The binder covers a patch of beta strands and adjoining loops on a cupin 2 conserved barrel domain protein from Pseudomonadota. Nonpolar side chains and exposed backbone make up the middle of this surface, with an arginine and several aspartates around the rim.

Target sequence: MPANDGKETGAGLPAGKSLFYDAARIAGLAEKVVVHQFNPNAVRHTRSLGDMAGLEDVGVHVVRVEPGRDTTEHHFHGQDEEFLFILSGRALATIGDDTFGVGPGDFMAFPKNSPAHSMHVPEDAKEDLVYLMGGTRSPIDVCTYPRLARRMYRVDGVKEYADLGDFRKV

The starting design is a helical minibinder of 74 residues: MELEEIRERVRKAKNGSPYGDVLRAFREVLLGVDLSEIRRAVTDALFALRDAKGQDFTAEEMVEEAYRLLEERR

Here is the predicted structure of the unmutated complex.
């Protein structure tokens, strides 16, 4: 029986999945608008290539962010690692407290417990920021938002959060 | 004058963020200038220098260029 739901049988790919997607097909995908739950100015227009191809342990996305928007809320991950590669447009990137300009061909990667990171597209930018991003999908991940003093826990797909002040040390 | 005071604040800054240090220095010295205009000028300066020099520019060069842009736009 052919593989479905990402299962590989040697008879072929899961139904509706491919190992190759050319640029025209990618450009034609509908974007999903994703607004960050903790930052209403963080609005992503996302094409989820990894999901389309059946990747389970790695997320891969082409993301578009409009002038004046943030790419996320300033954060870092305890378990997941992330990377991104700028395809077009420009942004201000902040890693820790260091802000610098990024543009096409630039690469950033964030190991576990990296300094917090985010990007902002200048309000007067003349084009959208477009980047390829990817990261691991650990069964458990703790995402810390230092500017909000908040942690979000993702356990088997369930996301819950608390403010740092509500924790007690053992 | 204002430019030299901005330069001095940037020279004394001990943070690891030239963009942030420059932005703060402009905001603290140019009290009558709208923050969005300052932010736009400093950001434009950053990208202009990056285009010309890649990563080989200083916070003080960013001050010079941002100040020039603000003077042109007033």
């Amino acid at each position: 029986m052919p593989a479905n739901d990402g299962k590989e049988t040697g008879a072929g790919l899961p139904a509706g999945k491919s190992l190759f997607y050319d640029a025209a097909r990618i450009a034609g995908l509908a974007e999903k608008v994703v607004v960050h739950q903790f930052n209403p100015n963080a609005v992503r227009h996302t094409r989820s290539l990894g999901d389309m191809a059946g990747l389970e342990d790695v997320g891969v996305h082409v993301v578009r962010v409009e002038p004046g928007r943030d790419t996320t809320e300033h954060h870092f991950h305890g378990q997941d690692e992330e990377f991104l590669f700028i395809l077009s447009g420009r942004a201000l990137a902040t890693i820790g407290d260091d802000t610098f300009g990024v543009g096409p061909g630039d690469f950033m990667a964030f190991p576990k417990n990296s300094p917090a990171h985010s990007m902002h597209v200048p309000e007067d930018a003349k084009e959208d920021l477009v980047y390829l991003m990817g990261g691991t999908r650990s069964p458990i991940d703790v995402c810390t938002y230092p500017r909000l003093a908040r942690r979000m826990y993702r356990v088997d797909g369930v996301k819950e959060y608390a403010d740092l002040g509500d924790f007690r040390k053992v | 004058m204002e430019l030299e005071e901005i330069r001095e604040r940037v020279r004394k800054a001990k943070n690891g963020s030239p963009y942030g240090d420059v932005l703060r220095a402009f905001r603290e010295v140019l009290l009558g200038v709208d923050l969005s205009e300052i932010r736009r000028a400093v950001t434009d300066a950053l990208f202009a220098l990056r285009d010309a020099k890649g990563q080989d520019f200083t916070a003080e060069e960013m001050v010079e260029e941002a100040y020039r842009l603000l003077e042109e736009r007033r």

The binder meets the target with its third helix, its second helix and the loop just before that second helix. Each mutant is built from the best design so far, called the reference, and compared with it. All structures and outcomes here come from computation, with nothing measured at the bench.

## Mutant 1: F47Y

F47Y is predicted to be very harmful. In the reference, F47 on the binder's third helix rests against target residues R90, A91 and G101. Tyrosine adds only a hydroxyl, yet the mutant cannot be placed reliably on the target. The site may have neither room nor a hydrogen-bond partner for that group, and the starting design remains the reference.

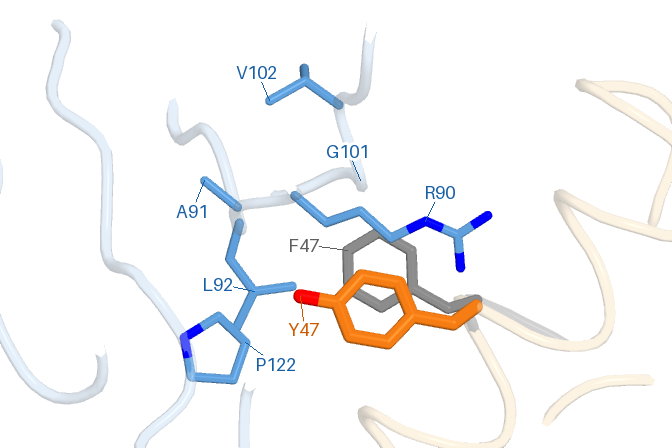
F47Y laid onto the reference pose, with the old side chain in gray, the new one in orange and target residues including R90, A91 and G101 in blue. Only one of the repeated predictions is pictured each time, with dashes for its possible hydrogen bonds; the discussion ignores those that don't recur across predictions.

## Mutant 2: G16K, F47N and R50T

Together, G16K, F47N and R50T are predicted to do severe harm, leaving no dependable model of the complex. The binder's loop residue G16 only grazes target D98, but its R50, on the third helix, hydrogen bonds to the backbone of target G101, lies against G101 and V102, and forms a salt bridge with D106. Losing both this arginine and the F47 ring is a plausible cause, though the effects cannot be separated.

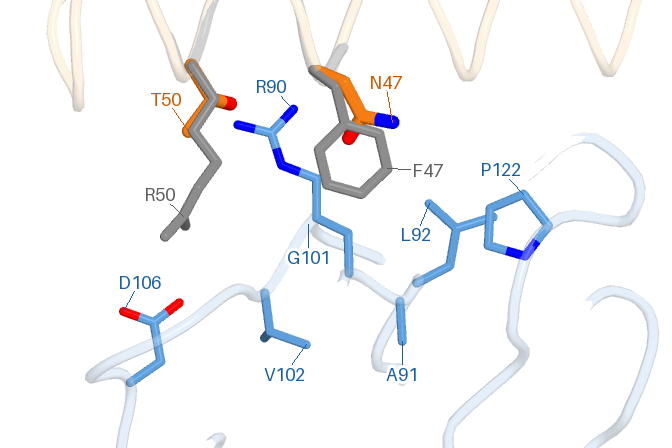
F47N and R50T laid onto the reference pose, near target R90, G101 and D106.

## Mutant 3: G20N, R39K and E72A

The combination of G20N, R39K and E72A is predicted to be helpful. G20, on the binder's second helix, has no stable contact, whereas N20 hydrogen bonds to target T99 and the backbone of D97. Meanwhile, binder S17 gives up its own bond to that D97 backbone.

Positions 39 and 72, on the third and fourth helices, make no lasting contact before or after. The new amide is thus the likeliest contributor, although it is not tested alone. All three substitutions enter the reference.

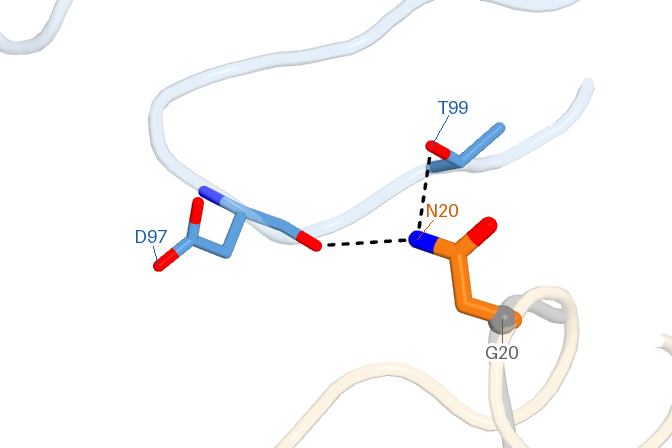
G20N with target D97 and T99.

## Mutant 4: F47D

The prediction for F47D is strongly harmful, and the binder's position becomes uncertain. Aspartate might seem a natural partner for target R90, but it removes the broad ring that covers R90, A91 and G101. A short, charged side chain is probably costly to bury there.

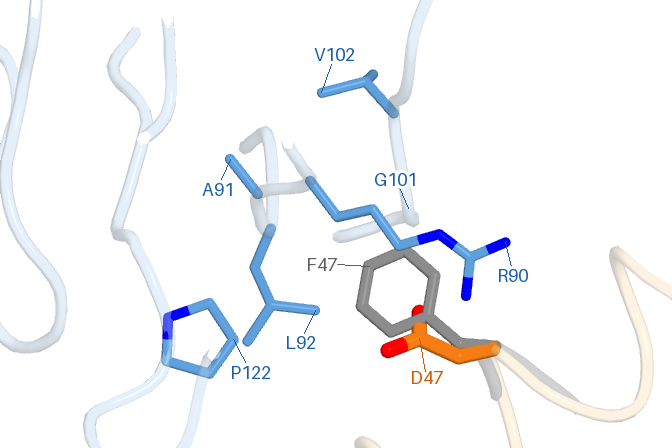
F47D overlaid on the reference pose beside target R90, A91 and G101.

## Mutant 5: R50Q

R50Q is predicted to be harmful. Glutamine still touches target G101 and hydrogen bonds to its backbone, but the salt bridge to D106 and the packing against V102 disappear. This suggests that the backbone bond is only part of the job, with positive charge and reach also counting. R50 stays.

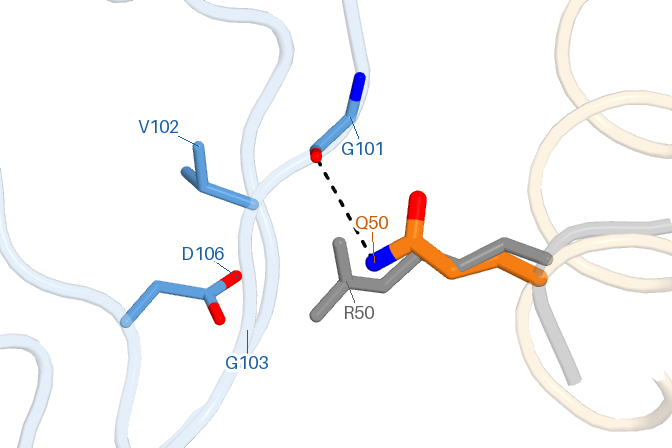
R50Q with target G101, V102, G103 and D106.

## Mutant 6: D44N

D44N comes out as harmless in the prediction, with essentially no change. On the binder's third helix, D44 sits close to the like charge of target D124, and asparagine turns that pairing into a hydrogen bond. The chemistry looks better, so the contacts do not explain the lack of a gain. The reference keeps D44.

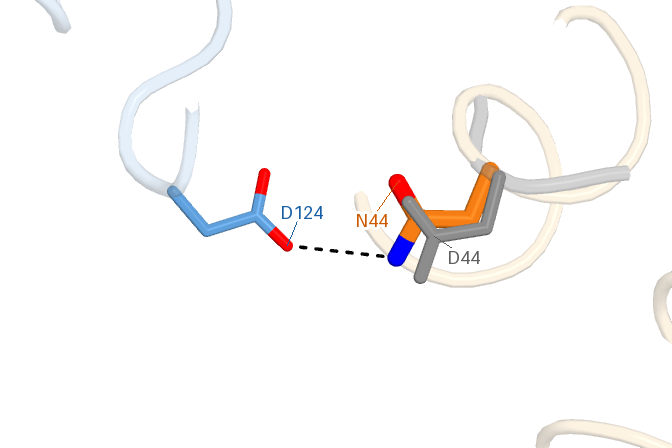
D44N next to target D124.

## Mutant 7: N20Q, T43Q and D51E

Making N20Q, T43Q and D51E at once is predicted to be highly harmful, and no trustworthy arrangement emerges. In the reference, binder N20 bonds to target D97 and T99. On the third helix, T43 nestles against target L92 and P122, while D51 forms a salt bridge with target R90. Every replacement is longer, which could upset a close fit, but none can be blamed individually.

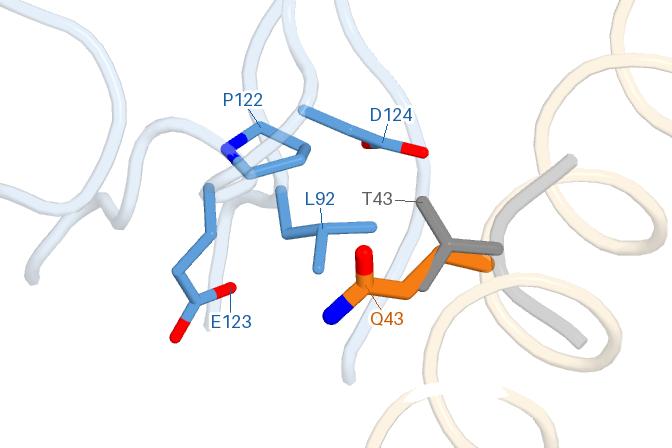
T43Q among target L92, P122, E123 and D124.

## Mutant 8: R40Y

A harmful effect is predicted for R40Y. R40, on the binder's third helix, leans on target D124, and tyrosine touches both D124 and E123. The wider contact brings no benefit, perhaps because a bulky, uncharged ring is a poor neighbor for an acidic loop. The substitution is dropped.

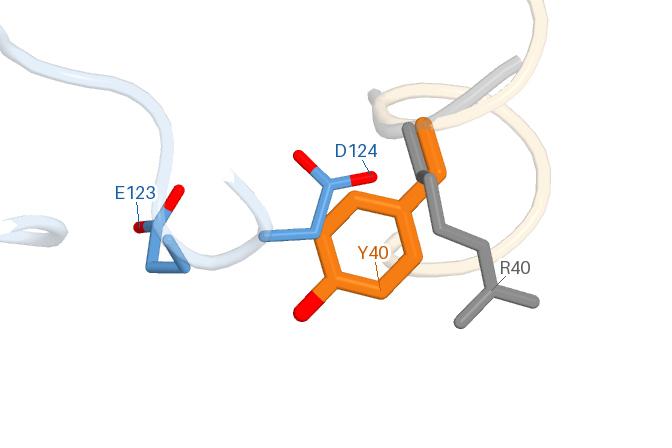
R40Y beside target E123 and D124.

## Mutant 9: G16N, R50G and D51Q

As a set, G16N, R50G and D51Q are predicted to be very harmful, with no reliable placement of the binder. G16 has little contact to lose, but the other substitutions remove the charges that pair with target D106 and R90. Glycine may also loosen the third helix. Any of these effects could contribute.

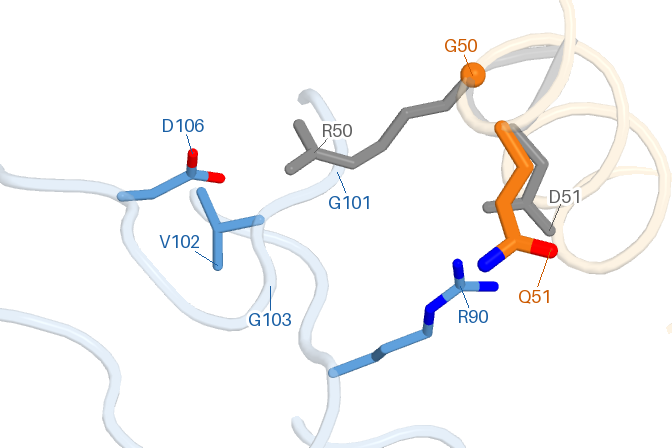
R50G and D51Q laid onto the reference pose, near target R90, G101 and D106.

## Mutant 10: Y19N

On its own, Y19N is predicted to be severely harmful. Y19 extends from the binder's second helix to lie against target L92 and T99, and with asparagine there the complex cannot be modelled with confidence. A small polar amide presumably cannot replace the ring's broad contact with leucine and threonine.

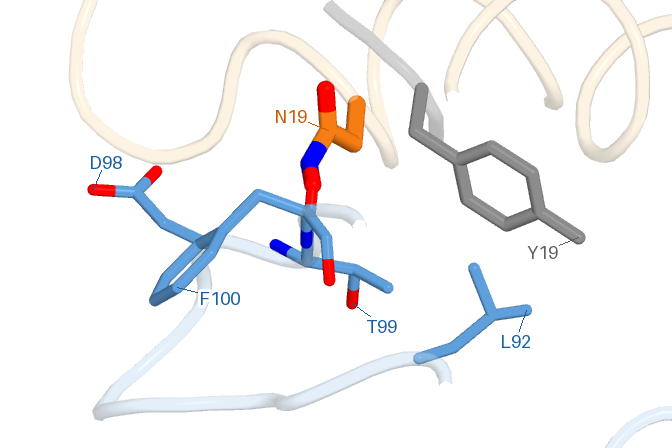
Y19N with target L92, D98, T99 and F100.

## Mutant 11: F47V

F47V is predicted to cause major harm, leaving the binding geometry unresolved. Valine is nonpolar, but it is short, branched and less comfortable in a helix. It probably cannot span target R90, A91 and G101 as phenylalanine does, which suggests that shape matters here along with greasiness.

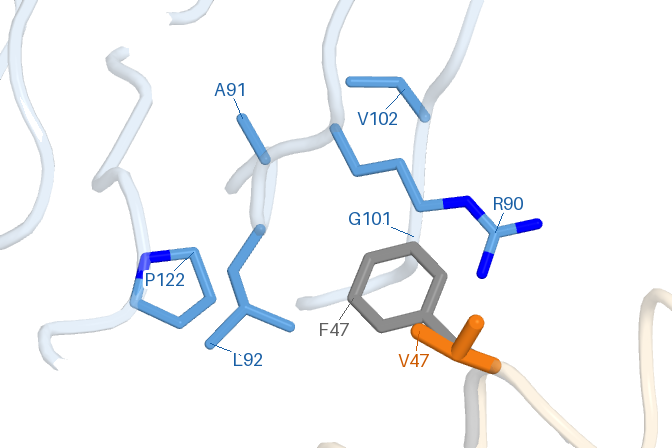
F47V superimposed on the reference pose by target R90, A91 and G101.

## Mutant 12: S17Y, Y19E and L46F

The trio S17Y, Y19E and L46F is predicted to be strongly harmful and yields no convincing complex. In the reference, the binder's loop residue S17 bonds to the backbone of target T99, Y19 covers target L92 and T99, and L46 on the third helix brushes target L92, F100 and G101. Losing the Y19 ring could be enough, judging from Y19N, though added bulk at 17 and 46 may also interfere.

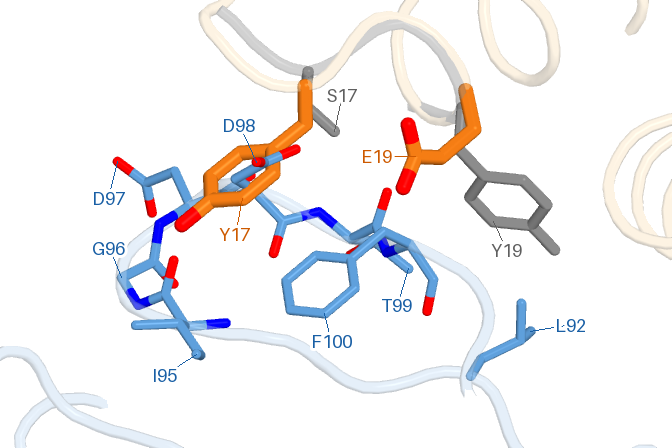
S17Y and Y19E laid onto the reference pose, near target L92, D97, D98 and T99.

## Mutant 13: R40S

R40S is predicted to be helpful and joins the reference. Where arginine simply rests against target D124, serine makes a hydrogen bond to it. Elsewhere, binder S17 regains its bond to the backbone of target D97. Taken with R40Y, this suggests that a small hydrogen-bond donor fits beside the acidic loop better than a large side chain, even a positive one.

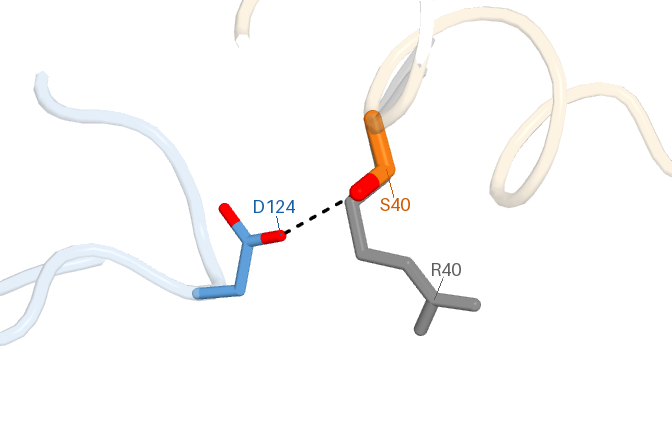
R40S next to target D124.

## Mutant 14: F47Y

On the updated reference, F47Y is again predicted to be very harmful. F47 here lies against target R90 and G101, and the tyrosine version has no well-defined position on the target. The substitutions gathered elsewhere apparently do not make this site tolerate a hydroxyl.

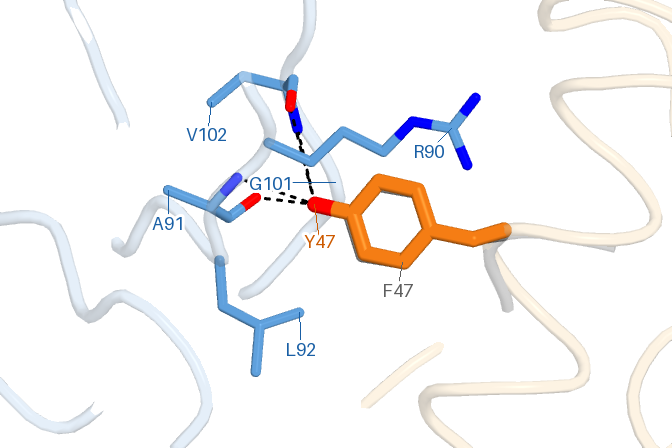
F47Y with target R90, A91, L92, G101 and V102.

## Mutant 15: S17A

The prediction marks S17A as harmful. Binder S17 hydrogen bonds to the backbone of target D97 and T99 and sits against D98, whereas alanine only skims D97 and D98. Binder N20 also loses its bond to target T99. The serine hydroxyl therefore seems to hold this part of the binder in register, and it is retained.

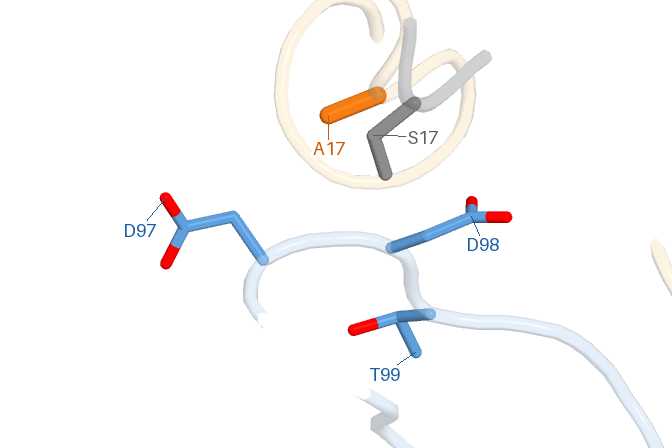
S17A alongside target D97, D98 and T99.

## Mutant 16: R50K

A helpful effect is predicted for R50K, which is carried forward. Lysine preserves the hydrogen bond to the backbone of target G101, the packing against G101 and V102, and the salt bridge with D106. Binder S17 loses its bond to the target's D97 backbone. The result fits the importance of charge inferred from R50Q, but the contacts do not reveal why lysine outdoes arginine.

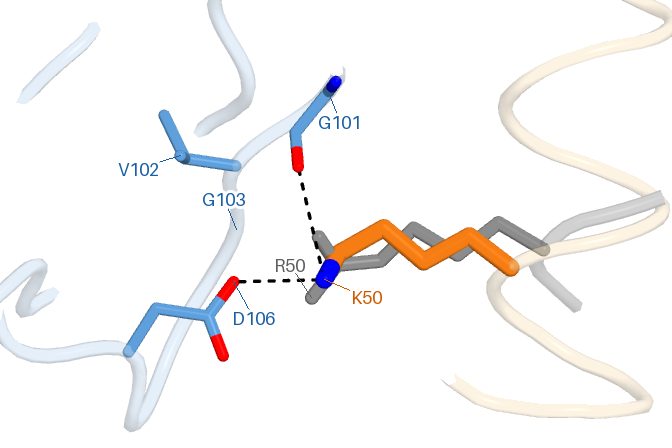
R50K with target G101, V102, G103 and D106.

## Mutant 17: G16E

G16E is predicted to be harmless, leaving the design about level with the reference. Like glycine, glutamate at this loop position makes only glancing contact with target D98. Its charge probably stays in solvent, clear of the target's acidic side chains. G16 is kept.

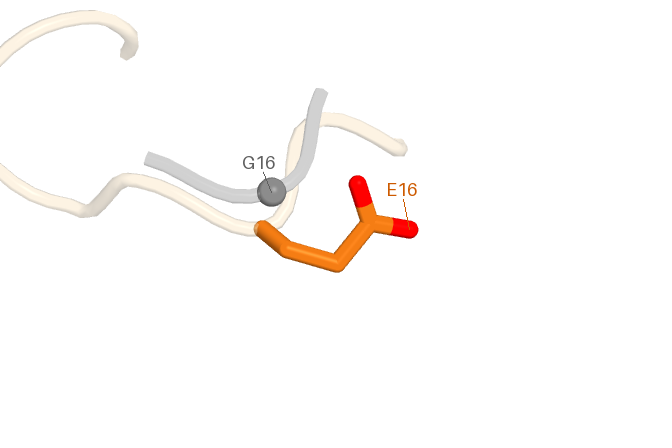
G16E, with no target residue near enough to be drawn.

## What this target wants

The best design overall is mutant 16, which carries G20N, R39K, R40S, R50K and E72A. It is predicted to be far better than the start, and its interface is modelled with confidence.

Final sequence: MELEEIRERVRKAKNGSPYNDVLRAFREVLLGVDLSEIKSAVTDALFALKDAKGQDFTAEEMVEEAYRLLEARR

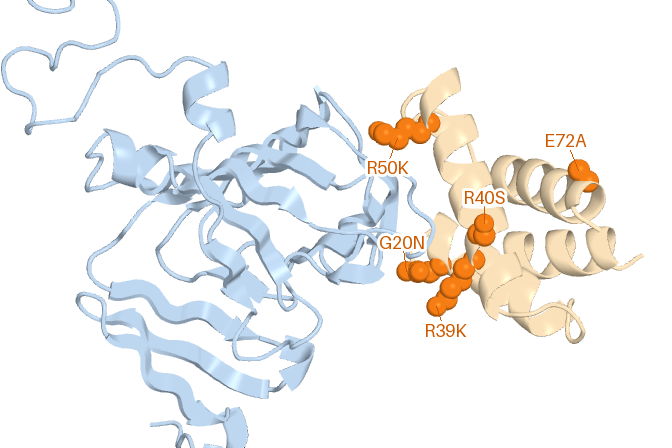
The whole final complex, with the target in pale blue, the binder in pale orange and side chains that differ from the start as orange spheres.

The predictions favor two aromatic anchors on the binder: F47 against target R90, A91 and G101, and Y19 against target L92 and T99. Position 47 is especially selective, since tyrosine, valine and aspartate are each very harmful there, as is asparagine at 19.

Around these anchors, they favor compact polar side chains. Binder S17 and N20 hydrogen bond along target D97 to T99, and binder S40 bonds to target D124. Position 50 does best with a positive charge that reaches target D106, with lysine ahead of arginine. The design also keeps T43 against target P122, L46 against target G101 and D51 paired with target R90, although these positions are only ever changed in combinations.

The changes to avoid are replacing either aromatic anchor, removing the hydroxyl at 17, neutralizing 50 and putting a bulky ring at 40. Glutamate at binder position 16 and asparagine at 44 are tolerated, but offer no predicted gain.